Editing an antibody Fv against a STAS domain protein

A loop glutamine, flanked by a proline and an arginine, marks the site that this antibody Fv covers on a STAS domain-containing protein from Acetobacteraceae. Several acidic side chains lie around it. All structures and binding outcomes here are computed predictions and have not been measured.

Target sequence: MAEAVQGGSPLISLPQRLDTSAAAELKALLLEETGAAEGAVPLLDASEVDYVGGLCLQLLLASGLKVGPCSEKAAEAFALFGVQQQLLEAMDEKESRHDG

Starting Fv: VH: QVQLTESGPGLVAPSQSLSITCTVSGFSLTLYSMHWVRQPPGKGLEWLVVIKYDDDKYYNSALKSRLSISKDNSKSQVFLKMNSLQTDDTAMYYCARQKVMDYWGQGTTLTVSS VL: DIELTQSPATLSVTPGDSVSLSCRASQSIDDDLHWYQQKSHESPRLLIKYVSYHMSGIPSRFSGSGSGTDFTLSINSVETEDFGMYFCQQTYSSQTTFGGGTKLEIK

Co-folded model of the target and the binder:
Amino acid sequence: MAEAVQGGSPLISLPQRLDTSAAAELKALLLEETGAAEGAVPLLDASEVDYVGGLCLQLLLASGLKVGPCSEKAAEAFALFGVQQQLLEAMDEKESRHDG
Amino acid sequence: QVQLTESGPGLVAPSQSLSITCTVSGFSLTLYSMHWVRQPPGKGLEWLVVIKYDDDKYYNSALKSRLSISKDNSKSQVFLKMNSLQTDDTAMYYCARQKVMDYWGQGTTLTVSS
Amino acid sequence: DIELTQSPATLSVTPGDSVSLSCRASQSIDDDLHWYQQKSHESPRLLIKYVSYHMSGIPSRFSGSGSGTDFTLSINSVETEDFGMYFCQQTYSSQTTFGGGTKLEIK
């Protein structure tokens, strides 16, 4: 039996800078990691991200993945773009609002 | 496929300077920070320096006067230089990606011996 | 600098045993604590970020816990491939540091 709650979800490490020039690399990363995922759904690791531009944000949203660890800068960007609920709330680990 | 490979001189005499190169593939140096870490034989890990995607640099404060770091984004190479080598600088030298180091090179051994 | 003290220095165990490795920080480091494995003659391998998040491909028998100053890496039912050195790292400070390591060895 898998012990998912003890080990947590696998992480996809995001580039530190998610500007327009990062879009191709980010898209390739997301396609590779989601296409290869055959077990637990991975989380995005935004803990080292210090800039998020609009194009990369759209790629993150299109991936359907949620963010696990998140830097202050990334969280501020998500709040500024109004997408923090879409990216930050999919985790049920500490949220009781869903009565899971 | 992310790969990091260090290369260096192997053996150097005390008081000389060292240059070590980390060559990377599978990601862009314009998007990730790169770190150098060393490990003396049979001992633990010591962080040395970071070069960030935007070329900002931060050094281990105890070693700052002897270290320099640079990179060539177009060649996917990061360069570590260390001056005034002593025998206790003998170690395995690793490059690694990001502050929480998700990818490491195989390491290159530096022996400082007369 | 923030010092990380790992204990014990050596754990001698038989495959199948469950073990816990301790990392203690000289000050609170929130959840900025990470675990690495280093097998003989290999580079370190990142196992767990931010206390409890597995890297891709890390077996579920590894788990991390703790916060603040006291952190634990647990291995449930040690396998022969798990023997080696384990290091913790803090990234709370810009001067990131590693613990001195715990050697996990066969009894």

Binder residues are labelled HC (heavy chain) or LC (light chain), and unlabelled residues belong to the target. Numbering runs sequentially along each chain, not by an antibody scheme.

In the starting model, CDR-H1 lies along the target's Pro15–Arg17 loop and reaches Glu25 on a helix. CDR-H2 meets Asp50, CDR-H3 meets Ser13, Leu14 and Glu48, and the LC covers Leu11, Asp45 and Pro69. Each variant is compared with the reference, the best design so far, which is initially the starting Fv.

Variant 1, HC Leu31→Ile + HC Tyr53→Leu, ranks far worse. In the reference, HC Leu31 pairs its backbone with Gln16 and Arg17 and rests against Ala22 and Glu25. HC Tyr53 covers Gln16, Arg17 and Asp50 and hydrogen-bonds to the last. The variant cannot be placed reliably on the target, and the blame cannot be divided between its edits.

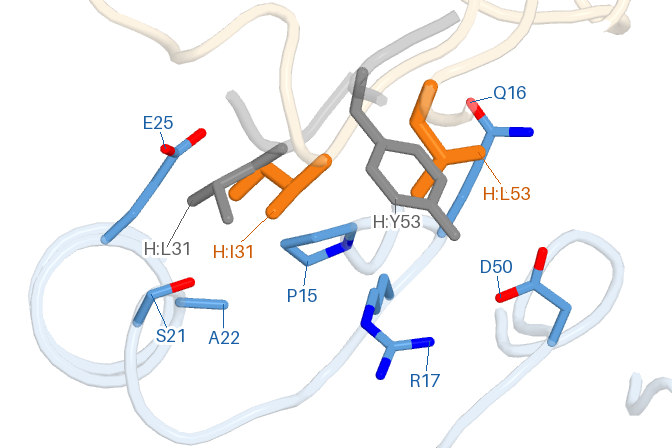
HC Leu31→Ile + HC Tyr53→Leu near Gln16, Arg17, Glu25 and Asp50, with old side chains gray, new ones orange and target residues blue. Each close-up shows one of several predicted models, with close polar atoms joined by dashes; a bond that most other predictions lack is treated as absent in the text.

Variant 2, HC Leu31→His, is predicted to be harmless, ranking about level. The imidazole adds hydrogen bonds to Ser21 and Glu25 while still touching Ala22, but backbone pairing remains only with Gln16. These changes may offset each other. The reference stays.

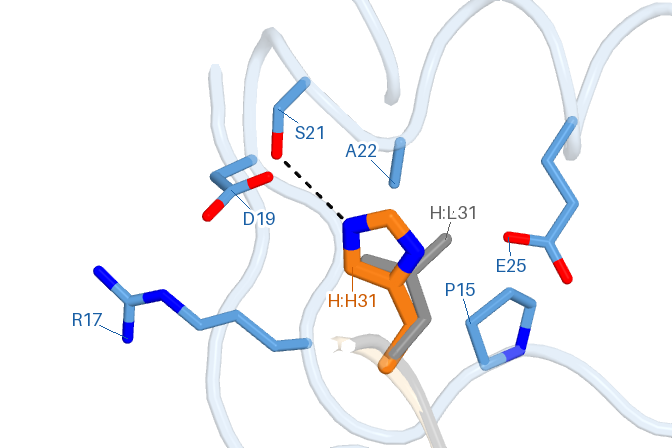
HC Leu31→His beside target Arg17, Ser21, Ala22 and Glu25.

Variant 3, HC Ser28→Ala, leaves predicted binding essentially unchanged. This CDR-H1 position loses its backbone hydrogen bond to Glu25, while HC Tyr32 picks up a bond to the same glutamate, perhaps in compensation. The edit is not kept.

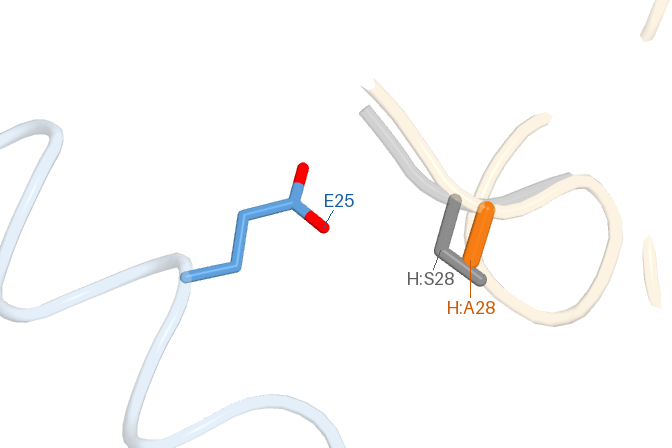
HC Ser28→Ala beside target Glu25.

Variant 4, HC Leu31→Ile + HC Tyr53→Ile, is a large predicted loss. No dependable model of the complex emerges to show what becomes of the contacts with Gln16, Arg17 and Asp50. As in variant 1, the cause could be β-branching where the backbones pair, removal of the tyrosine, or both.

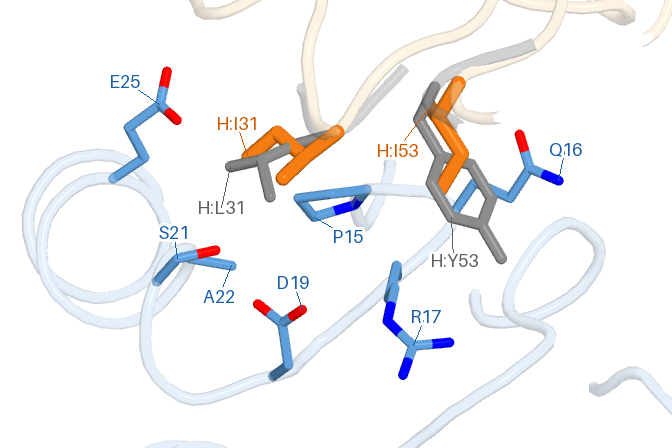
HC Leu31→Ile + HC Tyr53→Ile with target Gln16, Arg17, Ala22 and Glu25.

Variant 5, HC Tyr32→Met + LC Ser52→His, ranks worse. Methionine leans on Pro15 as the tyrosine does, and LC position 52 in CDR-L2 only grazes Gly7 either way. A flat aromatic ring may suit proline better than a flexible chain, but the contacts barely differ and neither edit is isolated.

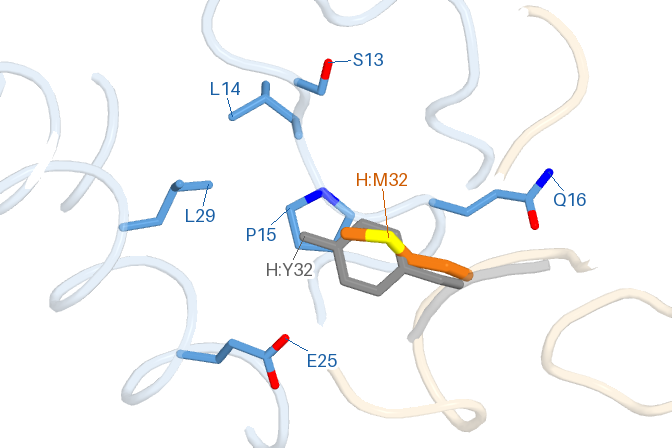
HC Tyr32→Met near target Leu14, Pro15 and Glu25.

Variant 6, HC Leu31→His + HC Met101→Phe, is predicted to be helpful. HC His31 bonds to Ser21 and Glu25, which leucine's side chain cannot do, and here keeps backbone pairing with both Gln16 and Arg17. Elsewhere, LC Tyr50 loses its bond to Ser47. HC position 101 in CDR-H3 has no lasting contact with the target before or after. Since histidine alone is neutral, the phenylalanine probably contributes indirectly, perhaps by settling the loops. This becomes the reference, with both edits carried forward.

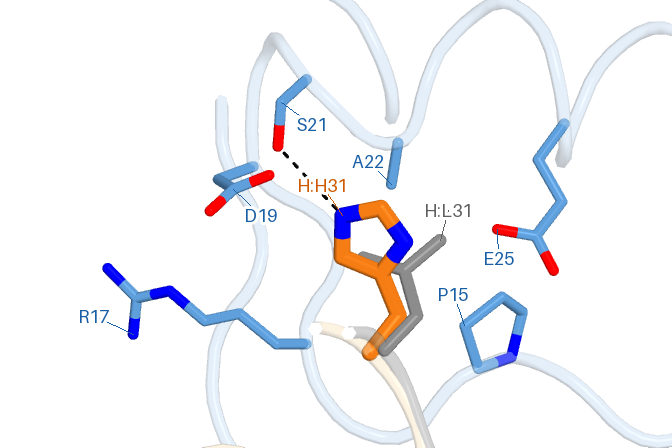
HC Leu31→His among target Arg17, Asp19, Ser21 and Glu25.

Variant 7, HC Tyr32→Ser + HC Tyr53→Leu, is predicted to be very damaging. The small serine hardly reaches Pro15. Leucine still lies against Gln16 and Arg17 but gives up Asp50, having no hydroxyl to offer it. The salt bridge from HC Lys52 to Asp50 and the contact of HC Gln98 with Glu48 also go, suggesting that removing both rings loosens their surroundings.

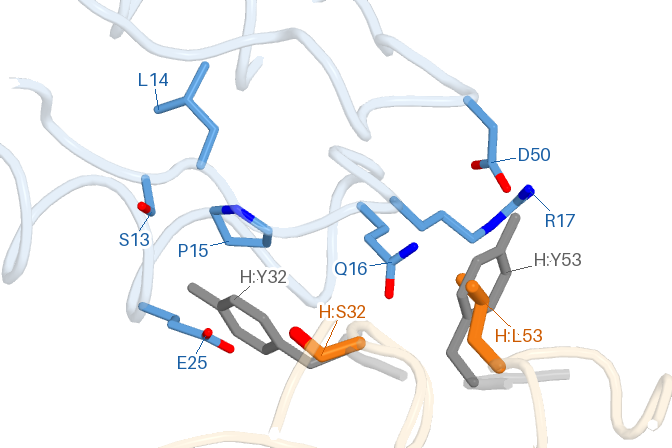
HC Tyr32→Ser + HC Tyr53→Leu with target Pro15, Gln16, Arg17 and Asp50.

With variant 8, HC Gln98→Lys, predicted binding is stronger. This CDR-H3 lysine retains the glutamine's hydrogen bond to the Leu14 backbone and its contact with Glu48, and adds a bond to Ser13 and packing against Gln16. Its longer reach and positive charge plausibly suit a niche lined with oxygen atoms. HC Lys98 joins the reference.

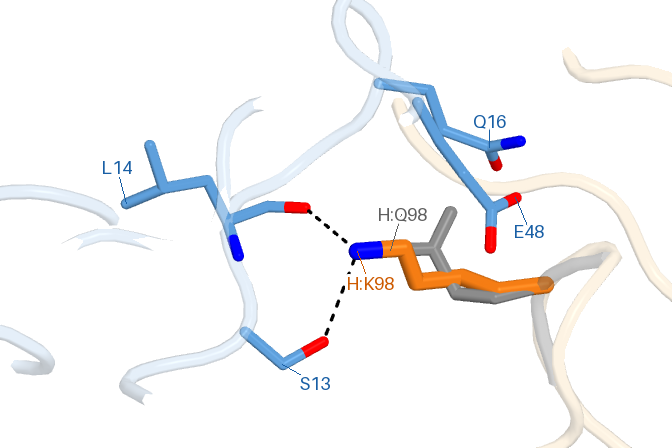
HC Gln98→Lys among target Ser13, Leu14, Gln16 and Glu48.

Variant 9, HC Lys98→Gln + LC His54→Tyr, is a predicted loss. Returning to glutamine surrenders the Ser13 and Gln16 contacts. In CDR-L2, the tyrosine lies along Gln6, Gly7 and Gly8, without the histidine's bond to the Gly7 backbone or its backbone pairing with Leu11. Given variant 8, the reversion is the likelier cause.

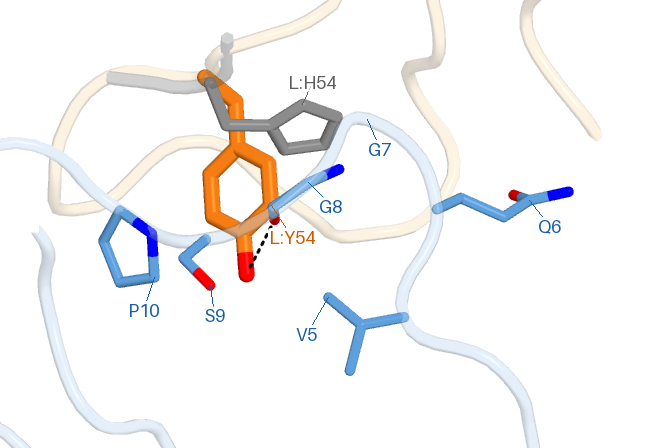
LC His54→Tyr beside target Gln6, Gly7 and Gly8.

Variant 10, LC His54→Tyr alone, is predicted to be tolerated, with no clear change in rank. The bonds to Gly7 and Leu11 again disappear, and the ring only skims Gly7 to Ser9. This glycine-rich stretch may be too flexible for those bonds to matter much. The result points to HC position 98 for the previous loss, and the reference keeps LC His54.

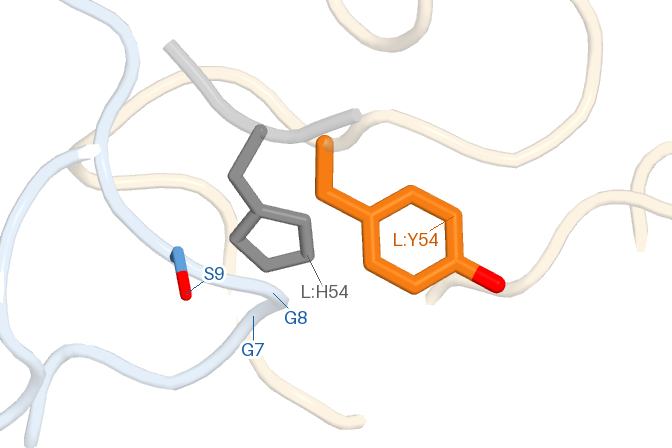
LC His54→Tyr near target Gly7, Gly8 and Ser9.

Variant 11, LC Asp31→Gly, ranks about the same. Neither residue at this CDR-L1 position engages the target consistently, so there is no evident interaction to lose. The edit is not adopted.

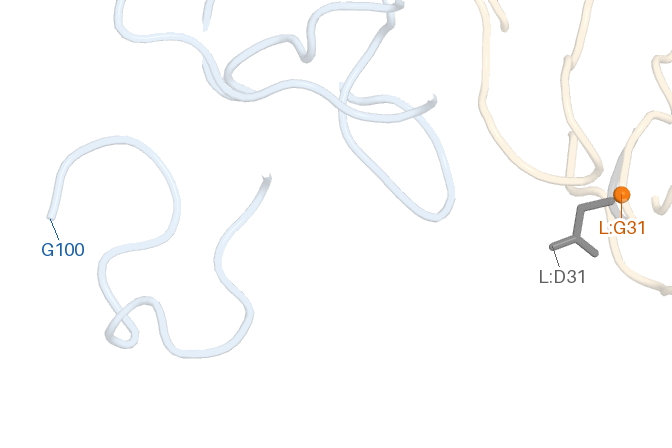
LC Asp31→Gly with target Gly100.

Variant 12, HC Tyr53→Asp, is predicted to be harmful. The ring's packing over Gln16, Arg17 and Asp50 is gone, and a carboxylate now sits close to Asp50 in place of a hydrogen-bond donor. Lost packing and charge repulsion probably both contribute.

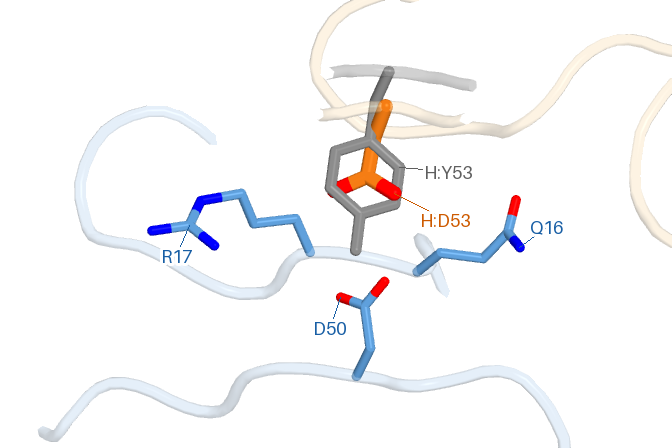
HC Tyr53→Asp beside target Gln16, Arg17 and Asp50.

For variant 13, HC Ser28→Gln + HC Lys98→Met, predicted binding is weaker. HC position 28 only brushes Glu25 with either side chain. Methionine fills the space against Gln16 and Glu48 but lacks lysine's bonds to Ser13 and Leu14. That suggests the charged tip matters beyond shape, although the paired edit leaves some doubt.

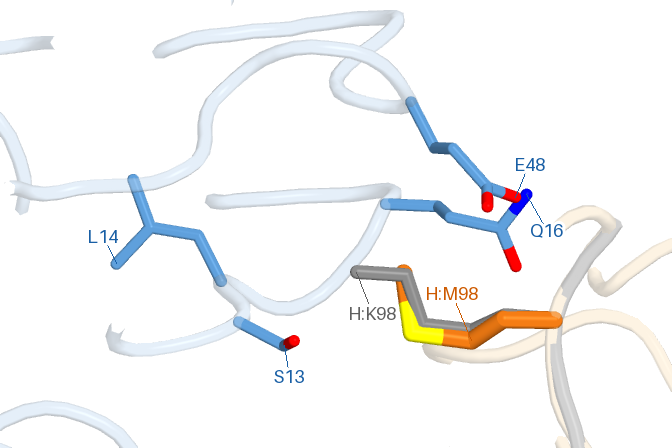
HC Lys98→Met among target Ser13, Leu14, Gln16 and Glu48.

Variant 14, HC Tyr32→Thr + HC Asp102→Arg, ranks far worse. In the current reference, HC Tyr32 covers Leu14 and Pro15 and bonds to Glu25, while HC Asp102 in CDR-H3 bonds to Ser13. The variant has no trustworthy bound arrangement. Losing the ring or introducing a bulky opposite charge could each be responsible.

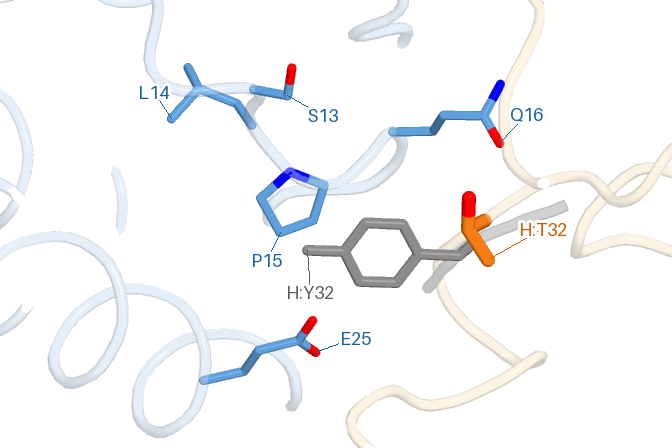
HC Tyr32→Thr near target Ser13, Leu14, Pro15 and Glu25.

Variant 15, LC Asp31→Asn, is predicted to be neutral. Like aspartate and glycine, the amide finds no stable partner on the target, so the charge here seems unimportant. The reference is unchanged.

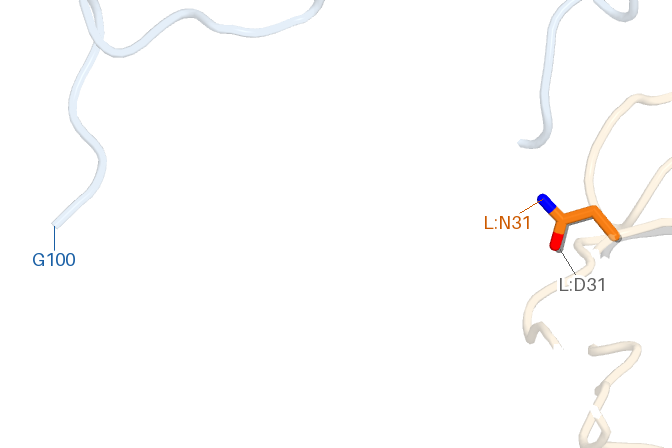
LC Asp31→Asn with target Gly100.

Variant 16, HC Lys98→Asn, is predicted to be damaging. Asparagine bonds to Gln16 and touches Glu48, but the bonds to Ser13 and Leu14 are lost, as is the backbone pairing of HC His31 with Arg17. A short, neutral amide apparently cannot reach the lysine's partners.

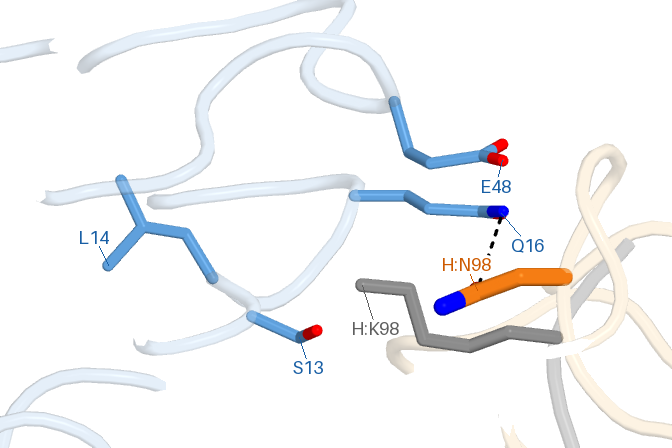
HC Lys98→Asn among target Ser13, Leu14, Gln16 and Glu48.

Variant 17, LC Tyr50→Gly + LC Ser52→Lys, brings a predicted gain. The tyrosine's contacts with Ser47 and Pro69 vanish, as does the serine's faint touch on Gly7, and neither new CDR-L2 residue holds on to the target. Instead, the adjacent framework residue LC Lys49 gains a hydrogen bond to Ser47 and a salt bridge with Glu48. Removing the ring may give that lysine room, and added positive charge may suit the acidic surface, but the two effects are not separated. Both edits enter the reference.

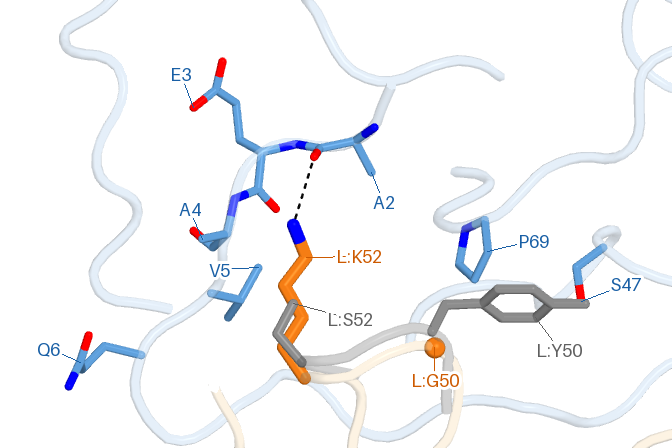
LC Tyr50→Gly + LC Ser52→Lys with target Ala2 to Gln6, Ser47 and Pro69.

Variant 18, HC Phe27→Leu, ranks worse. Either residue makes only glancing contact with Glu25, and HC Tyr32 even gains packing against it, so the contacts do not explain the result. The phenylalanine may support the shape of CDR-H1.

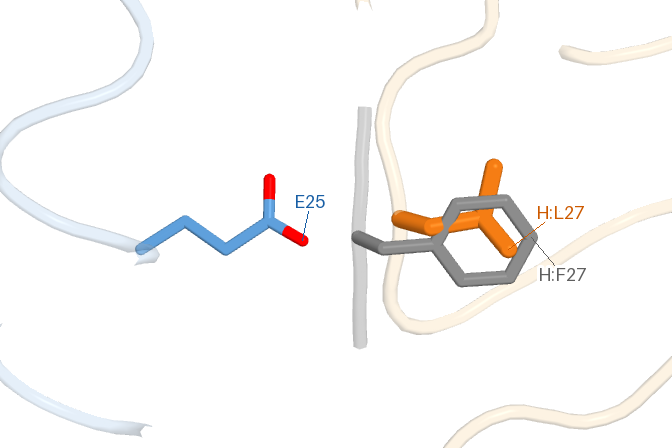
HC Phe27→Leu near target Glu25.

The best design overall is variant 17, which ranks far better than the start and has a confidently predicted interface. It carries HC Leu31→His + HC Gln98→Lys + HC Met101→Phe + LC Tyr50→Gly + LC Ser52→Lys.

Final Fv: VH: QVQLTESGPGLVAPSQSLSITCTVSGFSLTHYSMHWVRQPPGKGLEWLVVIKYDDDKYYNSALKSRLSISKDNSKSQVFLKMNSLQTDDTAMYYCARKKVFDYWGQGTTLTVSS VL: DIELTQSPATLSVTPGDSVSLSCRASQSIDDDLHWYQQKSHESPRLLIKGVKYHMSGIPSRFSGSGSGTDFTLSINSVETEDFGMYFCQQTYSSQTTFGGGTKLEIK

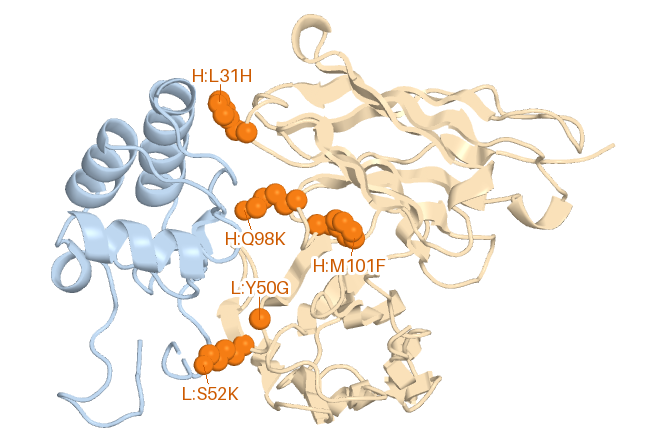
The final complex, with the target pale blue, the binder pale orange and side chains that differ from the start as orange spheres.

The predictions favor a binder that follows the Ser13–Arg17 stretch and offers hydrogen-bond donors or positive charge to the surrounding acids. In the final model, HC His31 pairs with the backbone of Gln16 and Arg17 and bonds to Asp19, Ser21 and Glu25, though its gain appears only together with HC Phe101. Tyrosine is favored at HC position 53, and probably at HC position 32, each laying a ring on the loop while bonding to a carboxylate. HC position 98 prefers lysine, long and charged enough to engage Ser13 and Leu14 beside Glu48. HC Ser33, HC Asp102 and the backbone of HC Lys99 and HC Val100 complete this polar network.

On the LC side, the favored arrangement has LC Lys49 reaching Asp45, Ser47 and Glu48, with LC Gly50 and LC Lys52 nearby, and the aromatic LC Tyr53 covering Leu11, Leu43 and Pro69. HC position 28 and LC positions 31 and 54 accept the single edits tried without benefit. The predictions argue against placing an acid next to Asp50, shortening or neutralizing HC Lys98, and trading the aromatic residues at HC positions 27, 32 and 53 for nonaromatic ones. Every large predicted loss involves removing HC Tyr32 or HC Tyr53 alongside another edit.